# A minibinder against an acyl-CoA thioesterase from Rhodocyclales

The binder covers a surface of this thioesterase where a helix lies beside a stretch of strand, with loops at the rim. Small and nonpolar residues make up much of the patch, while one bordering loop carries charged side chains. The binder is a helical protein of 66 residues that meets this surface with its first two helices and the loop between them.

Target sequence: MTLLPAVPVEIRELVLPMLANHHGTLFAGQGLQLMAKVAFMAARSLANCEVVMAGASAIDFLSPIPIGHVLTLRGQVVRVGRSSMTVQVTGLSEKAGSPATEVLGGTFEMVAIDADGRPCPIALP

Starting binder sequence: SSEEAARIAKMMKGFFEALEEKKYFNKIESGEEFKEYLKKAIEIIKANPNITADELAEEVVKEVSP

This is the structural model for those sequences.
């Protein structure tokens, strides 16, 4: 029986010029913000509490992501503690008619908190 | 203490929201820089009990991405 849980959370973002640098590729920081968003969504979906990001590791920007590509980010909770979670995020870039390729990723440590900021225990089935 | 830990957690939430609102993510150029943002934010919160999320965001950006 696996204690690792939830269906991955997925979002898709069209890379528009306002998100891109002068070279026509997505700002690294915008990719980071999208990864963090997915990590928040995945962790919040599992915990049913508000969450905060306590750490990040293994953050990689593997390839430039041009304007016009669709970036698909997928967040999967891969470890659950009492109030903590580790979320792995992967991002795939695709252009119509071409296979998606992995272009970014990261690992995020998330903590579930209540309205007072105290740890919110995560109940697993 | 658990009261201080709760305060830090709430302020980190506000910090992230302030970074997003102020568009400071655009200043972050690497994963290493982002990790430094997180570490510096916690350090500043501990040292400054009355800091606001907006002030925290400004200070971290100033120190990490001058």
């Amino acid at each position: 029986m696996t204690l690792l849980p939830a269906v991955p959370v997925e979002i898709r973002e069209l890379v528009l010029p306002m998100l891109a640098n002068h070279h026509g590729t997505l700002f690294a920081g915008q990719g980071l913000q999208l990864m963090a968003k997915v990590a928040f969504m995945a962790a919040r979906s599992l915990a049913n509490c508000e969450v905060v990001m306590a750490g990040a590791s293994a953050i990689d920007f593997l390839s430039p992501i041009p304007i016009g590509h669709v970036l698909t980010l997928r967040g999967q909770v891969v470890r659950v503690g009492r109030s903590s979670m580790t979320v792995q995020v992967t991002g795939l870039s695709e252009k119509a008619g071409s296979p998606a390729t992995e272009v970014l990723g990261g690992t995020f440590e998330m903590v579930a908190i209540d309205a007072d900021g105290r740890p919110c225990p995560i109940a697993l089935p | 203490s658990s009261e201080e830990a709760a305060r830090i957690a709430k302020m980190m939430k506000g910090f992230f929201e302030a970074l997003e609102e102020k568009k400071y993510f655009n200043k972050i150029e690497s994963g290493e820089e982002f990790k430094e943002y997180l570490k510096k934010a916690i350090e500043i919160i501990k040292a400054n009990p009355n800091i606001t999320a907006d002030e925290l965001a400004e200070e971290v950006v100033k120190e990490v991405s001058p």

Every structure and outcome here comes from computation, with nothing measured in a laboratory. Each round makes substitutions in the template, the best design so far, and is judged against it. Residues belong to the binder unless marked as the target's.

## The target's rim and the binder's two helices

In round 1, K10->S + K13->Q is predicted to diminish binding. Both sit in helix 1. K10 rests against target D116 and G117, whereas serine keeps no stable contact. Q13 hydrogen-bonds to target E50, against which K13 packs. Removing two positive charges near acidic residues may cost more than this bond returns.

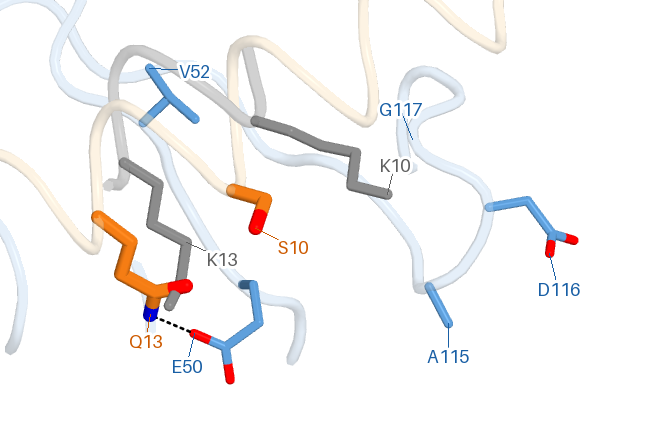
K10->S + K13->Q near target E50, D116 and G117, with old side chains gray, new ones orange and target residues blue. These views use one predicted model apiece and draw its polar contacts as dashes; a bond that most other predictions lack is treated as absent in the text.

Round 2 makes K10->Y + N26->L + S30->Y + K35->M, and computed binding goes down sharply. The variant has no reliable placement, so its contacts are unknown. Leucine cannot reproduce the side-chain hydrogen bonding of N26, the partner of target Q30, and tyrosine may crowd the loop at position 30, but neither effect is isolated.

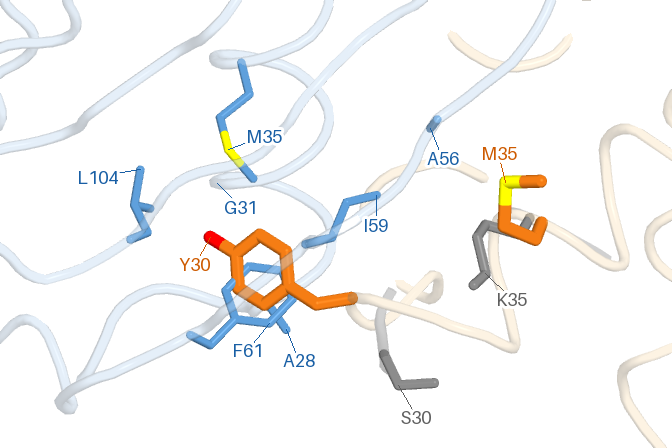
S30->Y + K35->M laid onto the template's pose, near target A28, A56 and F61.

K35->E, in round 3, is expected to help and enters the template. Both side chains lie against target A56 from helix 2, and the contact of K13 with target E50 disappears. A negative charge may suit this position better, although the contacts do not explain the gain.

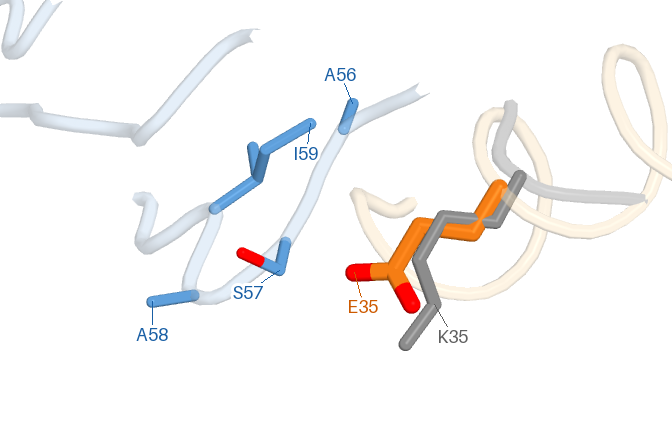
K35->E beside target A56, S57, A58 and I59.

## The target's helix and the adjoining nonpolar patch

Round 4 brings F25->W + K46->A, which is predicted to boost binding and is carried forward. In the connecting loop, F25 touches target L32 and Q33; tryptophan keeps both and also reaches target A36. Position 46 has no lasting target contact in either form. Wider coverage of the target helix by the larger ring is the likely explanation, though the two substitutions are not tested apart.

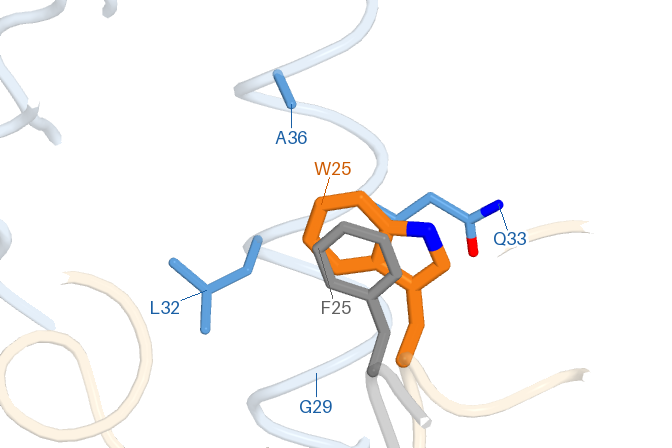
F25->W beside target L32, Q33 and A36.

With A6->L + F34->L in round 5, computed binding goes down steeply, and no dependable complex emerges. In the template, A6 fits against target G117 and R118, while F34 in helix 2 covers target L32, M53 and A56. Leucine could be too bulky for the first site, too small for the second, or both.

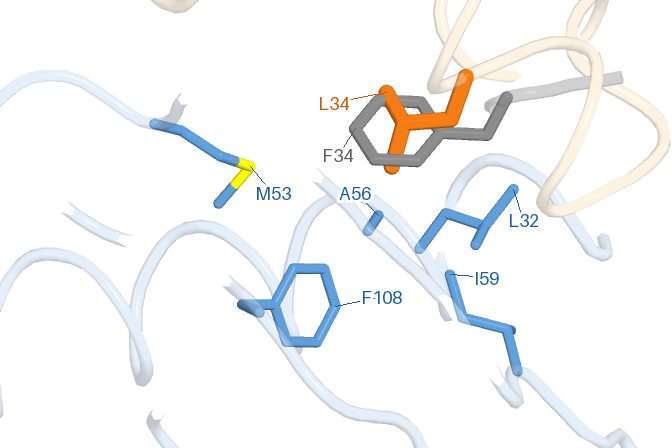
F34->L among target L32, M53, A56 and F108.

Round 6, S30->T, leaves computed binding essentially unchanged, and serine stays. This loop residue only grazes target A28, L32 and F61, and threonine grazes the latter two. An extra methyl group apparently adds little at so loose a contact.

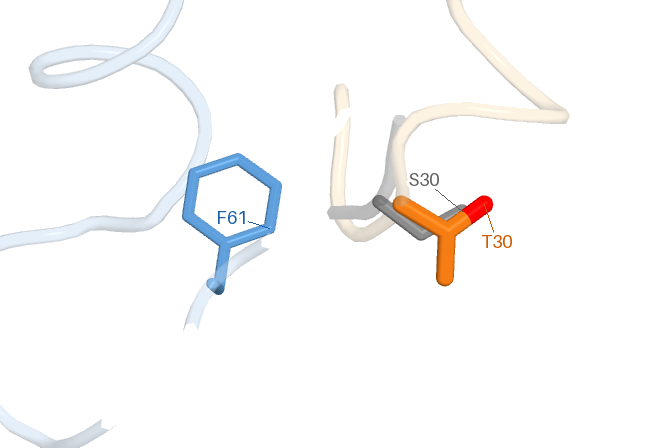
S30->T near target F61.

In round 7, A6->W + F16->L + E20->Q + W25->R is expected to hurt badly, leaving the binder's position uncertain. The set removes the aromatic ring of F16 from target F40 and M53, and puts a charge where W25 covers the target helix. It also enlarges A6 and alters E20, which hydrogen-bonds to target Q33. Any of these could contribute.

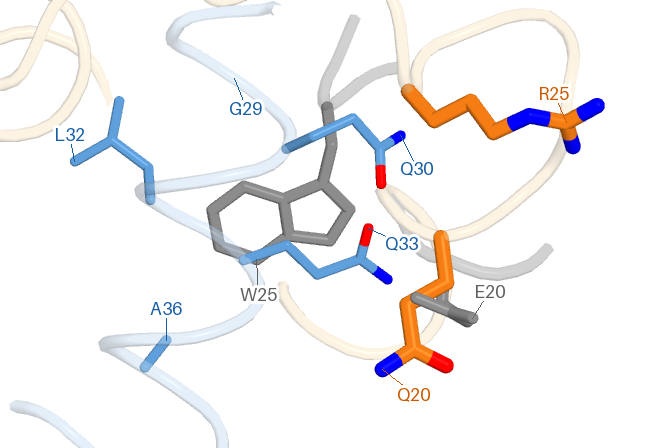
E20->Q + W25->R superposed on the template's pose, near target L32, Q33 and A36.

E20->I + F34->L, the pair in round 8, is predicted to diminish binding greatly. No trustworthy pose results. Isoleucine has no polar group to offer target Q33, and leucine has less surface than phenylalanine for the nonpolar patch. F34->L now appears in two large losses, which casts suspicion on it without isolating it.

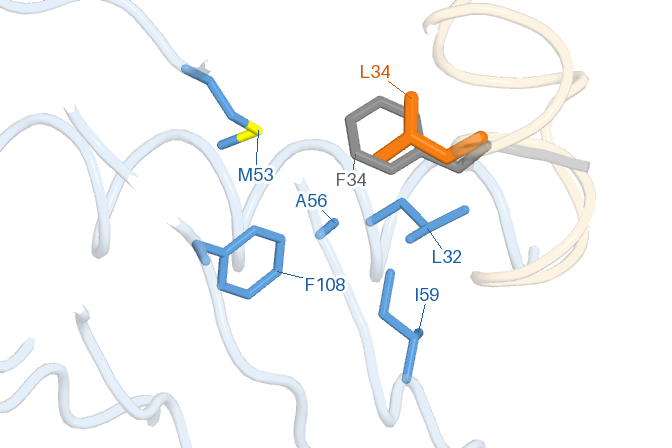
F34->L laid onto the template's pose, among target L32, M53 and A56.

Round 9 combines K10->E + F16->V + E20->Q + L38->F, and computed binding goes far down, with no well-defined complex. Glutamate at position 10 may be repelled by target D116, and valine probably falls short of target F40. In helix 2, L38 lies on target M53, G55 and A56, where a rigid ring may fit less well.

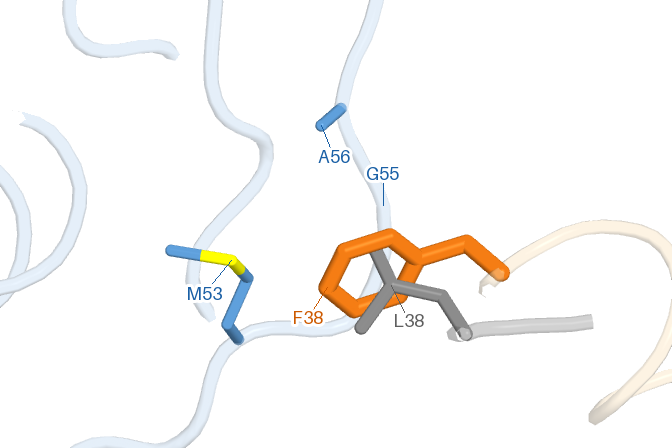
L38->F against target M53, G55 and A56.

For round 10, K10->S + E20->Q + I28->V + S30->E is expected to hurt severely. The new contacts cannot be read with confidence. In the template, I28 leans on target L32 and makes a backbone hydrogen bond with target G29. Valine could keep that bond but offers less nonpolar surface, while serine at position 10 probably gives up the rim contact, as in round 1.

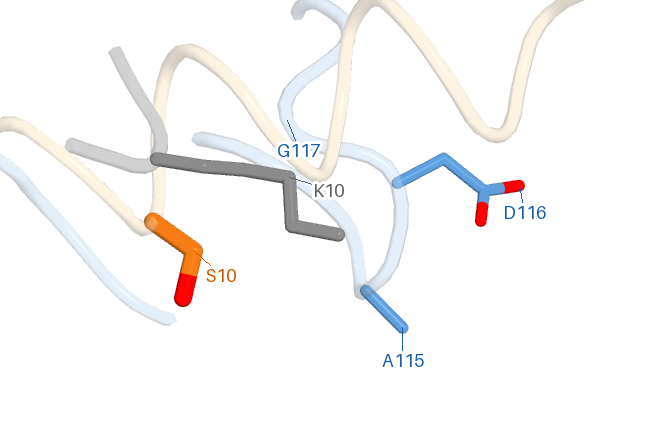
K10->S overlaid on the template's pose, near target A115, D116 and G117.

Round 11 introduces E3->S + F16->V + E20->T + E29->V, which is predicted to diminish binding markedly. The binder adopts a different pose. V16 meets target L32 and A56 in place of F40 and M53, and T20 leaves target Q33 to lie on target G55 and hydrogen-bond to the A56 backbone. V29 pairs its backbone with target M53, and position 3 loses its faint contact with target R118. The new contacts appear to be a poor exchange for the original arrangement.

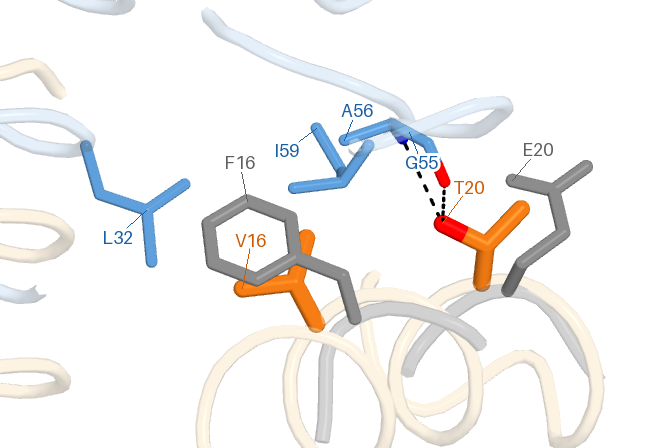
F16->V + E20->T near target L32, G55 and A56, with the old binder laid onto the new pose.

## The binder's periphery and the target's strand

In round 12, I8->V + M11->G + E32->K + N50->D is predicted to boost binding, and all four join the template. Positions 8 and 11 lie in helix 1, 32 in helix 2 and 50 in a later loop. None holds a consistent target contact before or after, so direct contacts do not account for the gain. An effect on the binder's own packing or charge is possible.

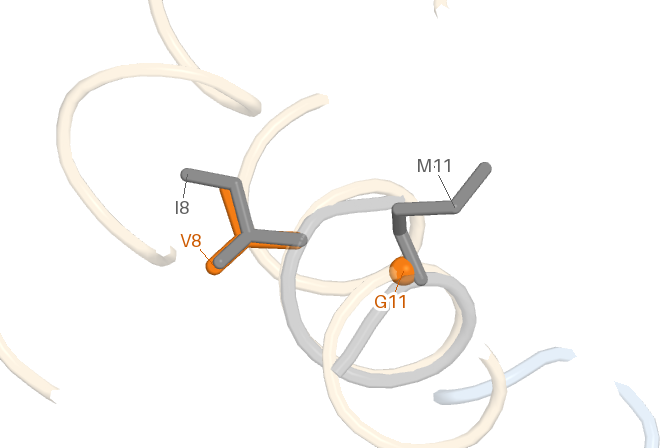
I8->V + M11->G, with no target residue near enough to draw.

Under I28->T + E29->Y + E35->F + L38->T, in round 13, computed binding goes down heavily and the pose is unresolved. Threonine puts a smaller, more polar side chain at two nonpolar contacts, I28 on target L32 and L38 on the target strand. Losing the glutamate gained in round 3 may add to the cost.

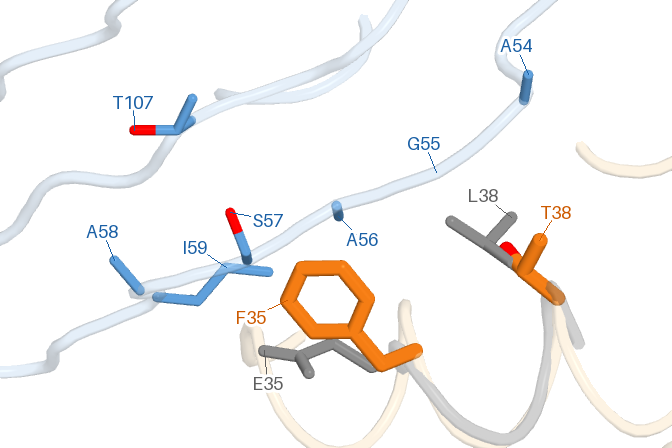
E35->F + L38->T laid onto the template's pose, along target G55, A56 and S57.

Round 14, K10->M + I28->Y + F34->W + L38->H, is expected to hurt greatly and yields no convincing placement. I28 and F34 both press on target L32, so enlarging them together may overfill that space. Histidine also brings polarity to the strand contact, and methionine removes the charge beside target D116.

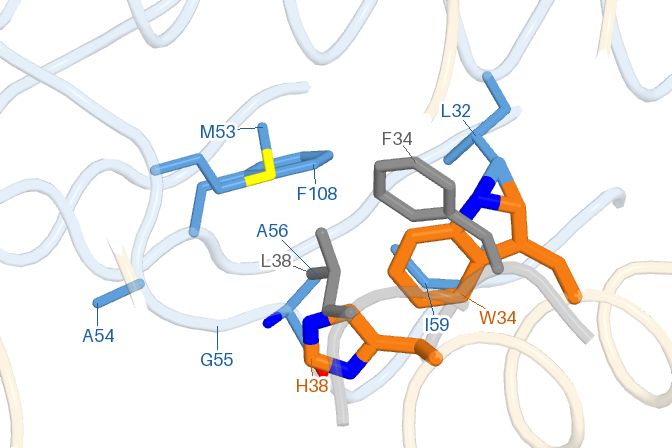
F34->W + L38->H near target L32, M53, G55 and A56.

In round 15, W25->F + K32->E + L38->I + K39->R is predicted to diminish binding strongly. F25 keeps target Q33 but loses target L32 and A36, while I38 meets the same strand residues as leucine. Positions 32 and 39 remain without firm contacts. Elsewhere, a salt bridge from E3 to target R118 is lost, although F34 gains target I59 and E35 gains target S57. Reduced coverage at position 25 would agree with round 4, but the other substitutions may share responsibility.

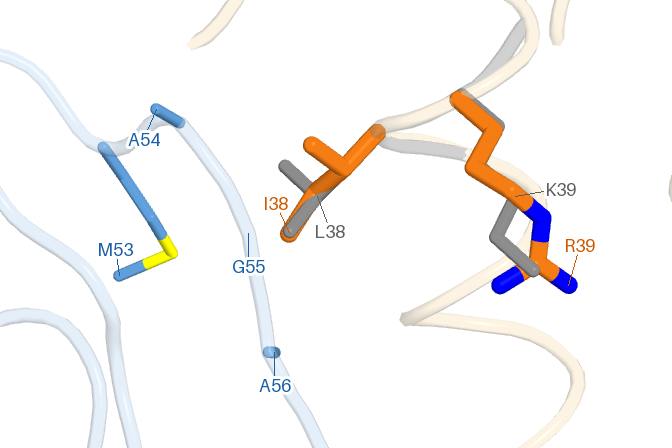
L38->I + K39->R beside target M53, A54, G55 and A56.

## The connecting loop and its surroundings

Round 16 makes E29->F alone, and computed binding goes down drastically. E29 only brushes target A28, yet the variant cannot be placed reliably. So light a contact does not explain the loss; a large hydrophobic group may disturb the loop that presents W25, N26 and I28.

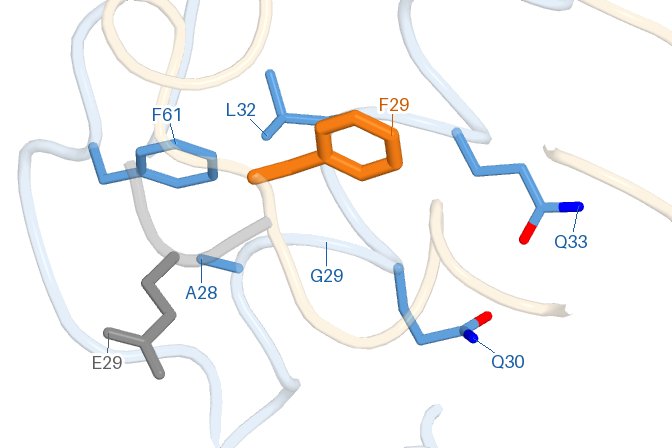
E29->F superposed on the template's pose, near target A28, G29 and F61.

E21->K, in round 17, is expected to make little difference and is not kept. Neither side chain at this helix 1 position engages the target steadily, which probably explains why the charge reversal is tolerated.

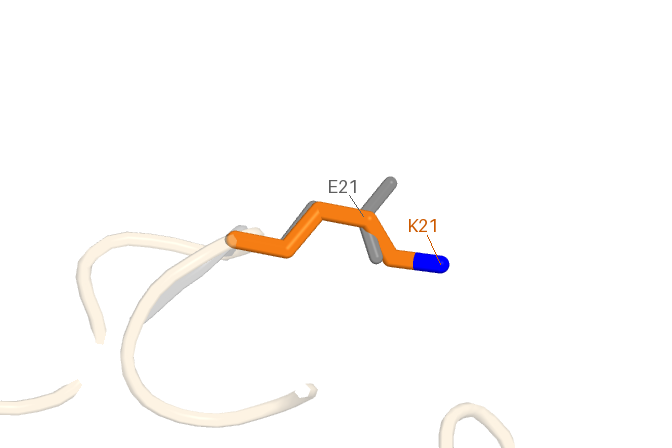
E21->K, with no target residue within drawing range.

## The interface as a whole

The best design is the template from round 12, whose predicted binding is far better than that of the starting binder and whose interface is modelled with confidence. It carries I8->V + M11->G + F25->W + E32->K + K35->E + K46->A + N50->D.

Final binder sequence: SSEEAARVAKGMKGFFEALEEKKYWNKIESGKEFEEYLKKAIEIIAANPDITADELAEEVVKEVSP

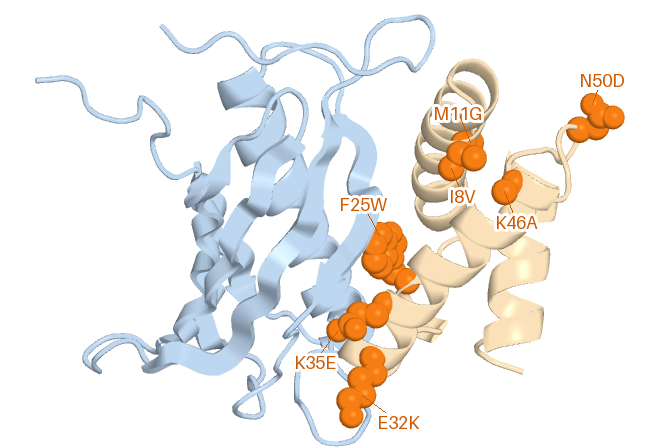
The whole final complex, with the target pale blue, the binder pale orange and side chains that differ from the start as orange spheres.

The predictions favor a nonpolar center built from aromatic and aliphatic side chains: tryptophan at 25 across target L32, Q33 and A36, phenylalanine at 16 and 34 around target M53, isoleucine at 28 on target L32, and leucine at 38 along the strand. Hydrogen bonds border this center, from E20 to target Q33, N26 to target Q30 and the I28 backbone to target G29. At the charged rim, the favored design sets an acidic E3 and a small A6 against target R118, and a long, basic K10 beside target D116.

Single substitutions support glutamate over lysine at 35 and over phenylalanine at 29; the other preferences are inferred from combined changes and are less certain. With that caution, the predictions argue against shrinking the aromatic residues, putting polar or bulkier groups at 28 and 38, or removing the lysines near the target's acidic rim. They also warn against assuming that a residue with little target contact is free to change.